User: The target is an oxidoreductase from Streptomyces: MSYPYELGGEALWDAGYHSGRLYASLARGAAESVGLPTGLTETPHGSCDIDLPTFRAFVQGLYARYSSTSHPVTHGLARGLLVTSLVLLERAGAPLTLKPEHEEALGEEKTAFAHAMGDGEQGRSLG

The starting nanobody, numbered sequentially along its chain, is: DVQLVESGGGLVQPGGSLRLSCAASGRTFRELNMGWFRQAPGKAREFVVAITTYNVTRDAVSLEGRFTISRDNAKNTVYLQINSLRPEDTAVYYCASFSPSVSYYELTPDDILYWGQGTLVTVSS

Folding the sequences together gives this model.
Amino acid sequence: MSYPYELGGEALWDAGYHSGRLYASLARGAAESVGLPTGLTETPHGSCDIDLPTFRAFVQGLYARYSSTSHPVTHGLARGLLVTSLVLLERAGAPLTLKPEHEEALGEEKTAFAHAMGDGEQGRSLG
Amino acid sequence: DVQLVESGGGLVQPGGSLRLSCAASGRTFRELNMGWFRQAPGKAREFVVAITTYNVTRDAVSLEGRFTISRDNAKNTVYLQINSLRPEDTAVYYCASFSPSVSYYELTPDDILYWGQGTLVTVSS
């Protein structure tokens, strides 16, 4: 069972049902904190449509919060949500530019998450 | 390294259509976003259209949807369908590849990792 995240009919993340729904719930909770809508809309078919301009602005808000503090609990609570979101934006062709220290700090986790999220070499038009 | 070889350019009449192909060599094709740029005589090389590894596409707004990109990862090939050709579309068309870390909203020639040799499209009036 899956919970795909889609942009314009293209699946950017064919998530497992539980992981995909957890991400949506975490994003919805964070939206109140960042003061921006997520840009994520659950469809009747058990998938999630991404409105790219709205979602990108939301992720920028997540990053701004992450960037504004070094509090270890805040970073720990936010990191998985932020990294997953950054992978989705990269797949959508609209990555964010991060500060160099954050590119370095998040790079390994972003790579690991992209792999776990079914990178572009798996399950799609692979040649 | 990736090598890109365009084909399909030629002489066409206004209102016609043309399909350009870009054959890519190298295993990293599937890891790269692809696009097309063009350069008219006396002008800078300009963005036409791009496609991500996840098939998300974007074209230049000024082209009014007349340019459509697609990719076939099994054949390591990118296509550009050009419809309703106009004399101002006369240019050398370049296949291009860029890193997924580069936003295609702000793509410039300096962001391109690999260029093809170009194929000339001439629209005769």
């Amino acid at each position: 069972m899956s919970y795909p995240y889609e942009l314009g009919g293209e699946a950017l993340w064919d998530a497992g049902y539980h992981s995909g729904r957890l991400y949506a719930s975490l994003a919805r909770g964070a939206a109140e904190s960042v003061g921006l809508p997520t840009g994520l809309t659950e469809t009747p078919h058990g998938s999630c449509d991404i409105d790219l301009p709205t979602f990108r602005a939301f992720v920028q808000g997540l990053y701004a919060r992450y960037s504004s503090t070094s509090h270890p609990v805040t970073h720990g609570l936010a990191r998985g949500l932020l990294v997953t979101s950054l992978v989705l934006l990269e797949r959508a062709g609209a990555p964010l530019t991060l500060k160099p220290e954050h590119e370095e700090a998040l790079g390994e986790e972003k790579t690991a998450f992209a792999h776990a999220m079914g990178d572009g070499e798996q399950g799609r038009s692979l040649g | 390294d990736v090598q890109l070889v365009e084909s399909g350019g030629g002489l066409v009449q206004p209102g016609g259509s043309l399909r350009l192909s870009c054959a890519a060599s190298g295993r990293t094709f599937r890891e790269l976003n692809m696009g097309w740029f063009r350069q008219a005589p006396g002008k800078a090389r300009e963005f036409v259209v791009a496609i991500t590894t996840y098939n998300v596409t974007r074209d230049a707004v000024s082209l009014e949807g007349r340019f459509t990109i697609s990719r076939d990862n099994a054949k390591n090939t990118v296509y550009l369908q050009i419809n309703s050709l106009r004399p101002e579309d006369t240019a050398v068309y370049y296949c291009a590849s860029f890193s997924p870390s580069v936003s295609y909203y702000e793509l410039t020639p300096d962001d391109i990792l690999y260029w093809g040799q170009g194929t000339l499209v001439t629209v005769s009036s």

Expert: All structures and outcomes here are computed predictions, not measurements.

User: What does Tyr54→Asn do in the binder's CDR2?

Expert: Tyr54 rests against target Leu12, Arg91 and Arg124 and hydrogen-bonds to Arg91. The mutant is predicted to bind much worse, with no reliable placement on the target. Asparagine probably cannot replace the ring's packing surface.

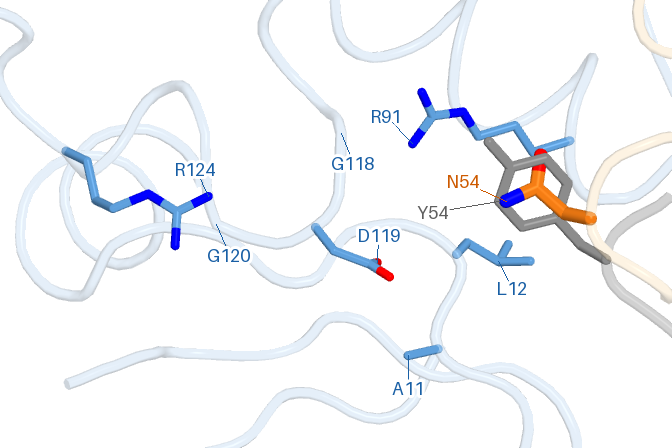
Tyr54→Asn near target Leu12, Arg91 and Arg124, with the old side chain gray, the new one orange and target residues blue. Each close-up shows one of several predicted models, with close polar atoms joined by dashes; some don't hold up in repeat predictions, and the text doesn't count them.

User: What about Thr52→Leu with Tyr54→Ser?

Expert: Thr52, also in CDR2, grazes target Arg91, Ala92 and Gly93, while Tyr54 makes the contacts just described. This variant is expected to be a far weaker binder, and its pose is uncertain. Losing the ring again is a plausible cause, though leucine may contribute.

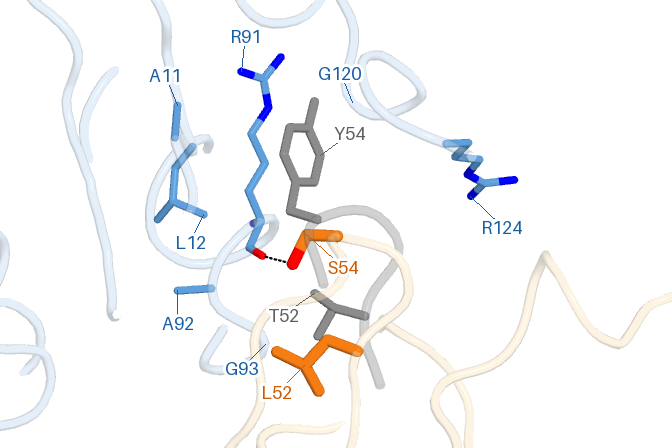
Thr52→Leu and Tyr54→Ser near target Leu12, Arg91 and Ala92.

User: And Thr53→Glu with Ser103→Leu?

Expert: Thr53 in CDR2 brushes target Arg124, and Ser103 in CDR3 lies against target Pro95. Together the mutations are predicted to make binding much worse. No dependable pose emerges, and this step cannot separate their effects.

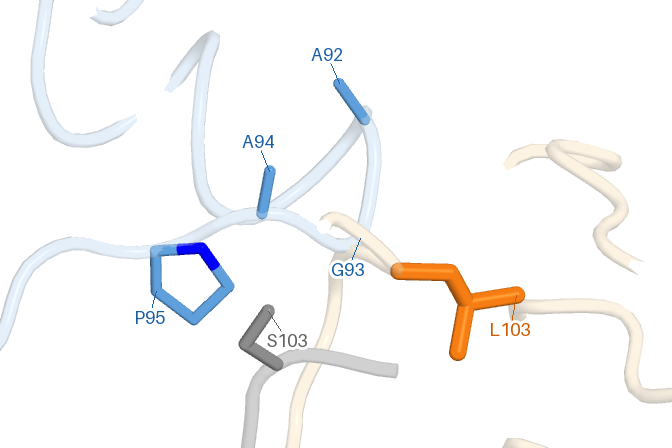
Ser103→Leu overlaid on the earlier pose, near target Gly93 and Pro95.

User: How does Ser101→Tyr fare?

Expert: This CDR3 serine has only light contact with target Glu90 and Pro95. With tyrosine, the nanobody is predicted to bind far worse and cannot be placed with confidence. There may be too little room for a ring.

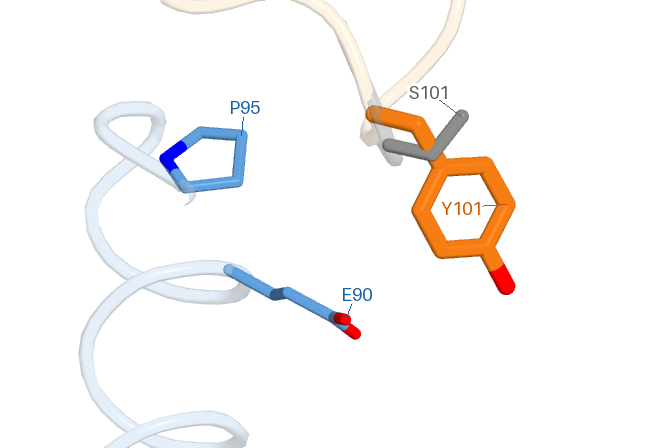
Ser101→Tyr beside target Glu90 and Pro95.

User: What happens with Ser103→Tyr and Tyr104→Arg?

Expert: Ser103 meets target Pro95, while Tyr104 sits against target Gly93, their backbones joined by a hydrogen bond. A much weaker binder is expected, with no settled pose. Bulk at 103 or charge at 104 might disturb that backbone pairing.

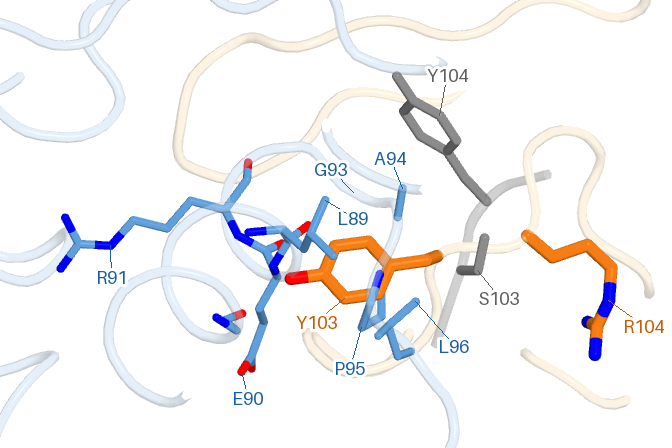
Ser103→Tyr and Tyr104→Arg overlaid on the earlier pose, near target Glu90, Gly93 and Pro95.

User: What about Tyr105→Arg?

Expert: Tyr105 in CDR3 covers target Leu52 and Ala94. The mutant is predicted to bind much worse, so the starting design remains the current lead. Its placement is unreliable, but a charged side chain probably suits this nonpolar patch poorly.

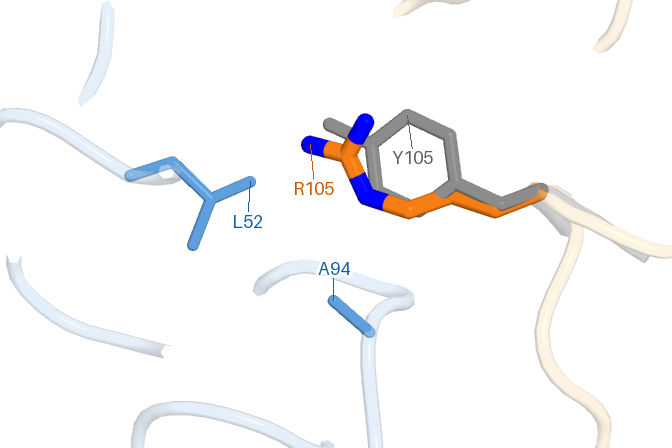
Tyr105→Arg beside target Leu52 and Ala94.

User: What does Tyr54→His do?

Expert: It replaces the ring lying against target Leu12, Arg91 and Arg124. This design is predicted to bind better and becomes the current lead. His54 still meets Leu12 and Arg91, but trades the Arg124 contact for target Gly120, and hydrogen-bonds to that glycine's backbone instead of to Arg91. Given the asparagine and serine variants, the site seems to favor a flat ring, and histidine's smaller one may fit more comfortably.

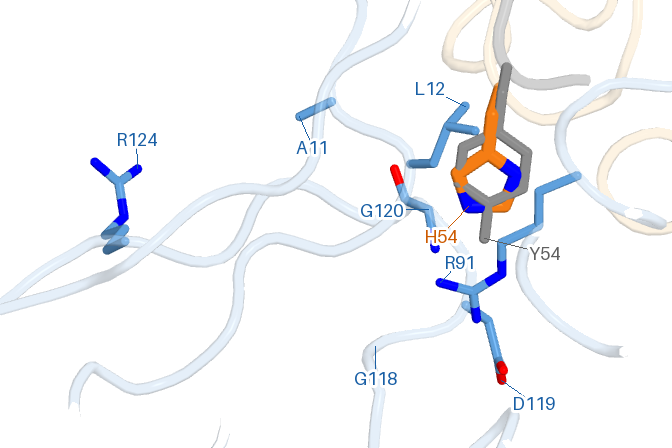
Tyr54→His among target Leu12, Arg91, Gly120 and Arg124.

User: And Thr52→Trp with Pro100→Lys?

Expert: In the current lead, Thr52 leans on target Arg91 and hydrogen-bonds to its backbone, while Pro100 in CDR3 skims target Glu90 and Pro95. The pair is expected to give a far weaker binder, without a trustworthy pose. Tryptophan removes a small hydrogen-bonding group and lysine may loosen the loop, so either could be responsible.

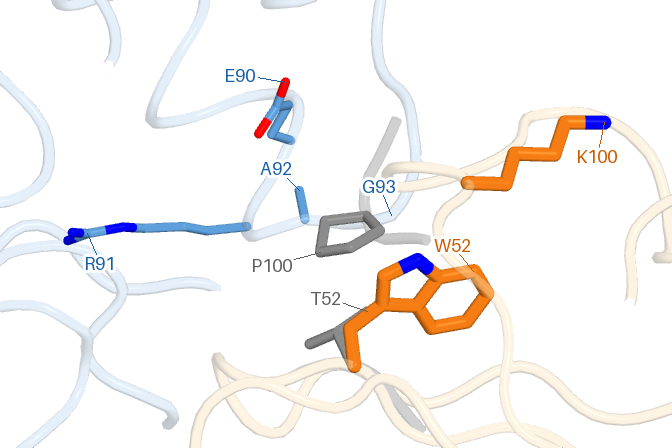
Thr52→Trp and Pro100→Lys overlaid on the earlier pose, near target Glu90 and Arg91.

User: How about Ser103→Asn with Tyr104→Gly?

Expert: Ser103 rests on target Pro95, and Tyr104 has both packing and a backbone hydrogen bond with target Gly93. The variant is predicted to bind better, and both mutations join the current lead. The pose shifts, leaving Asn103 in light contact with target Arg56, Gly93, Ala94 and Pro95. Gly104 keeps the backbone bond, while binder Tyr105 now lies against Gly93. The ring at 104 thus seems dispensable, though neither mutation can be credited alone.

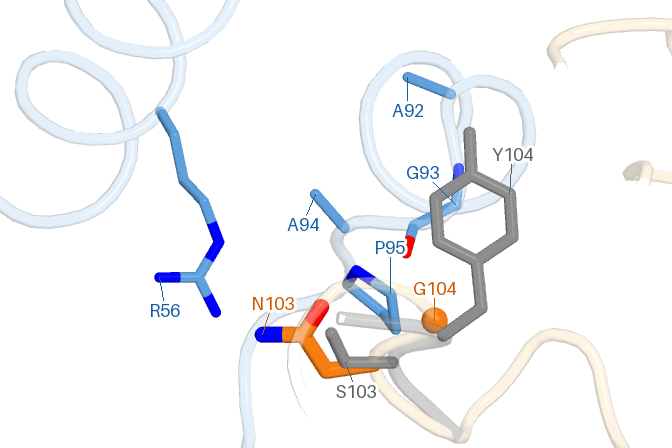
Ser103→Asn and Tyr104→Gly near target Arg56, Gly93 and Pro95.

User: What follows from Asn55→Gly with Asn103→Ser?

Expert: Asn55 in CDR2 sits against target Glu10, and Asn103 has those light contacts around target Pro95. This design is predicted to bind far worse. Gly55 only grazes Glu10, and Ser103 brushes target Gly93 and Pro95. As the pose shifts, binder Thr52 gains packing with target Arg91, but binder Pro100 and Tyr105 lose theirs with target Glu90 and Leu52, respectively. Those losses may explain the drop, whichever mutation triggers them.

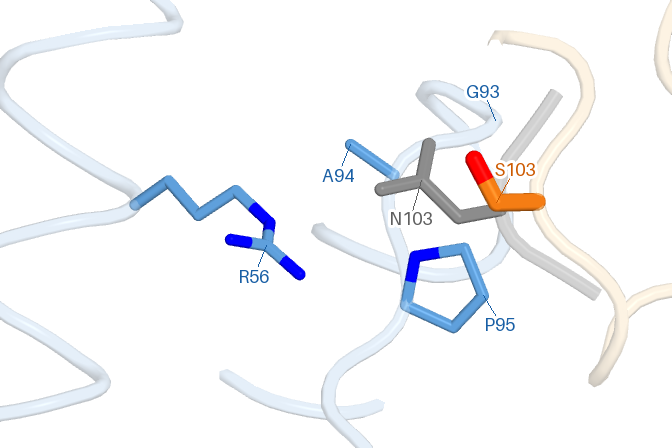
Asn103→Ser near target Arg56, Gly93 and Pro95.

User: What about Glu31→Tyr in CDR1?

Expert: Glu31 has no consistent contact with the target. The mutant is expected to be a weaker binder. Tyr31 just reaches target Asp119, which does not explain the decline.

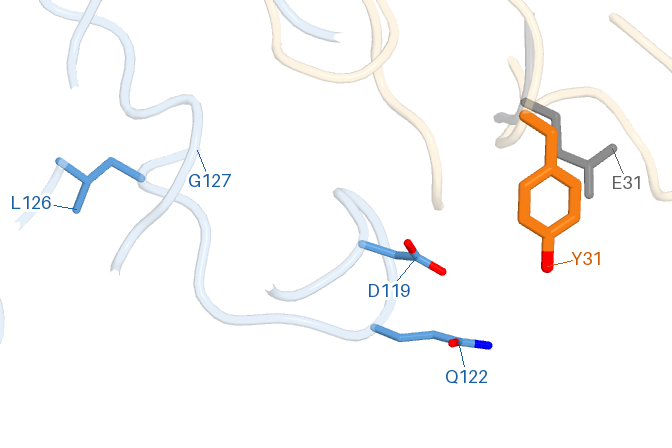
Glu31→Tyr near target Asp119 and Gln122.

User: And Val102→Met?

Expert: Val102 in CDR3 lightly touches target Gly93 and Pro95. Methionine is predicted to make binding much worse, leaving the pose in doubt. Perhaps the short, branched valine supports the loop's shape in a way a longer, flexible chain cannot.

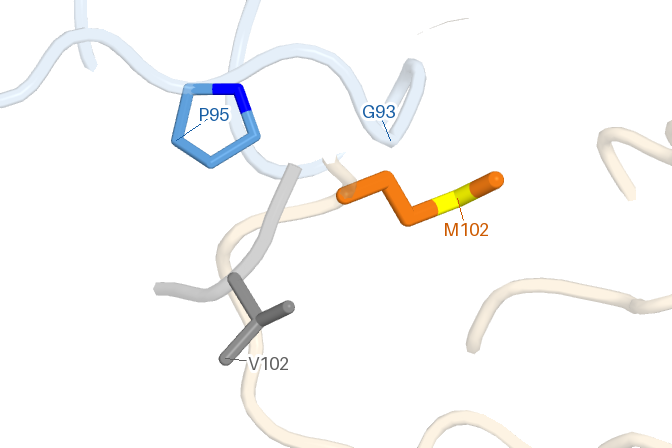
Val102→Met overlaid on the earlier pose, beside target Gly93 and Pro95.

User: How do Thr28→Ser and Tyr105→Glu fare together?

Expert: Thr28 in CDR1 makes no lasting target contact, whereas Tyr105 lies against target Leu52, Gly93 and Ala94. The expected result is a far weaker binder with no clear placement. Charge on the nonpolar patch is the likelier cause, echoing arginine at 105, although this step does not isolate it.

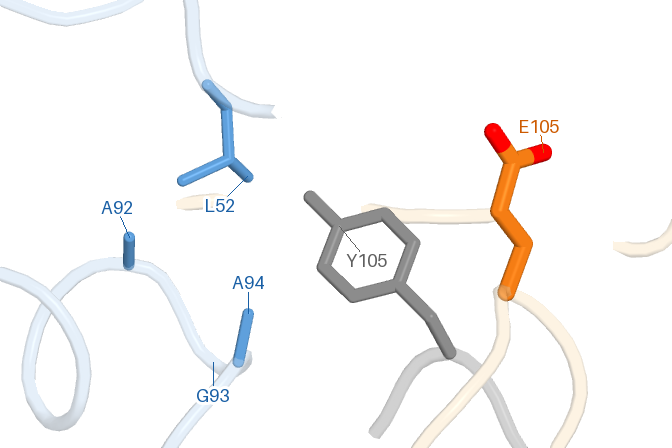
Tyr105→Glu overlaid on the earlier pose, near target Leu52, Gly93 and Ala94.

User: What does Gly104→Ile do?

Expert: Gly104 holds target Gly93 through the backbone hydrogen bond alone. With isoleucine, the design is expected to be a stronger binder and becomes the current lead. Ile104 keeps the bond and adds packing against Gly93. Its branched side chain may also steady the backbone, which glycine leaves flexible.

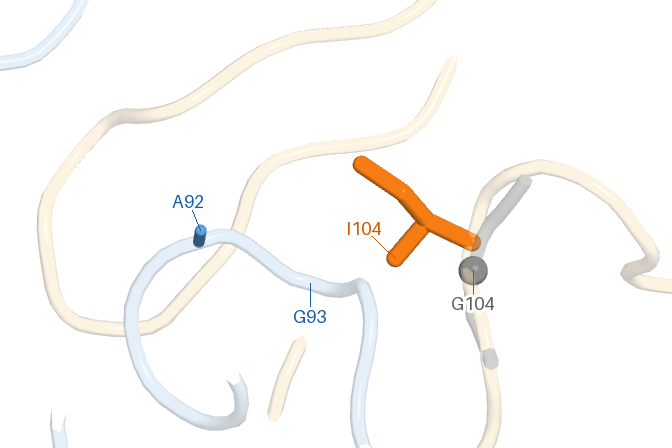
Gly104→Ile beside target Ala92 and Gly93.

User: And Tyr105→Leu?

Expert: In the current lead, Tyr105 covers target Leu52 and Ala94. The mutant is predicted to bind worse. Leu105 keeps no stable target contact, suggesting that nonpolar character is insufficient without the ring's reach and breadth.

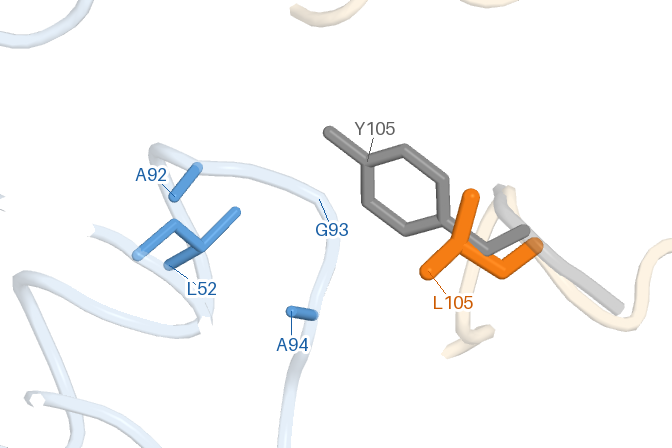
Tyr105→Leu near target Leu52 and Ala94.

User: What about Arg30→Tyr with Asn55→Arg?

Expert: Arg30 in CDR1 has no regular target partner, and Asn55 rests on target Glu10. This variant is predicted to bind about as well as the current lead, which stays in place. Tyr30 meets target Glu121, and Arg55 keeps the Glu10 contact. Placing opposite charges together brings no evident gain, though the two mutations could offset each other.

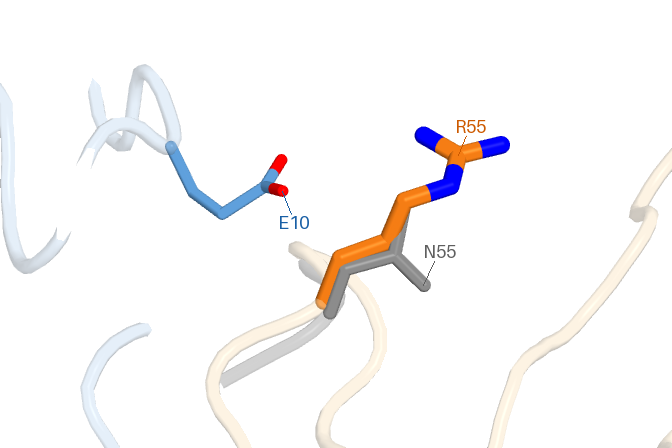
Asn55→Arg beside target Glu10.

User: Which design comes out best overall?

Expert: The one carrying Tyr54→His, Ser103→Asn and Tyr104→Ile has a confidently modelled interface and is predicted to bind far better than the start. Its sequence is: DVQLVESGGGLVQPGGSLRLSCAASGRTFRELNMGWFRQAPGKAREFVVAITTHNVTRDAVSLEGRFTISRDNAKNTVYLQINSLRPEDTAVYYCASFSPSVNIYELTPDDILYWGQGTLVTVSS

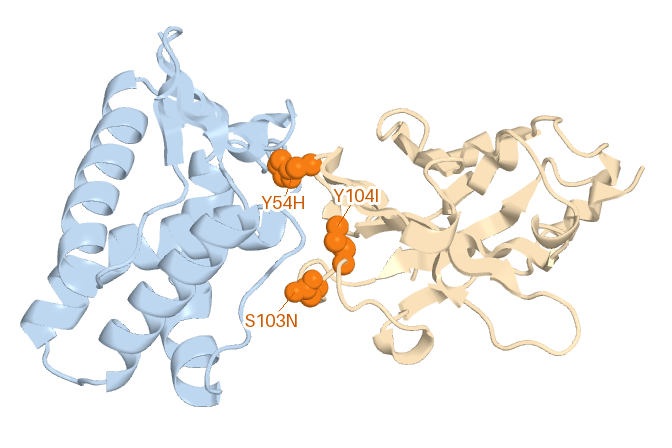
The whole final complex, with the target pale blue, the binder pale orange and side chains that differ from the start as orange spheres.

User: What does this target want from a binder?

Expert: The predictions favor CDR2 and CDR3 gripping the target's Glu90 to Ala94 stretch and its neighbors. In CDR2, they favor a ring at 54, best of those tried histidine, against target Leu12 and Arg91. Thr52 hydrogen-bonds to the backbone of target Arg91, Asn55 meets target Glu10, and the nonpolar Val56, never varied, sits against target Leu7 and Ala92.

In CDR3, Pro100 rests on target Glu90, and position 104 pairs its backbone with target Gly93, with isoleucine preferred to glycine. Position 105 favors tyrosine's ring on target Leu52 and Ala94. Asparagine at 103 is supported only by paired mutations.

The predictions argue against small polar replacements for the ring at 54, charge or leucine at 105, and larger side chains at 101 and 102. Bulk at 52 or 103, glycine at 55 and losing Pro100 also look unfavorable, though each appears only alongside another mutation.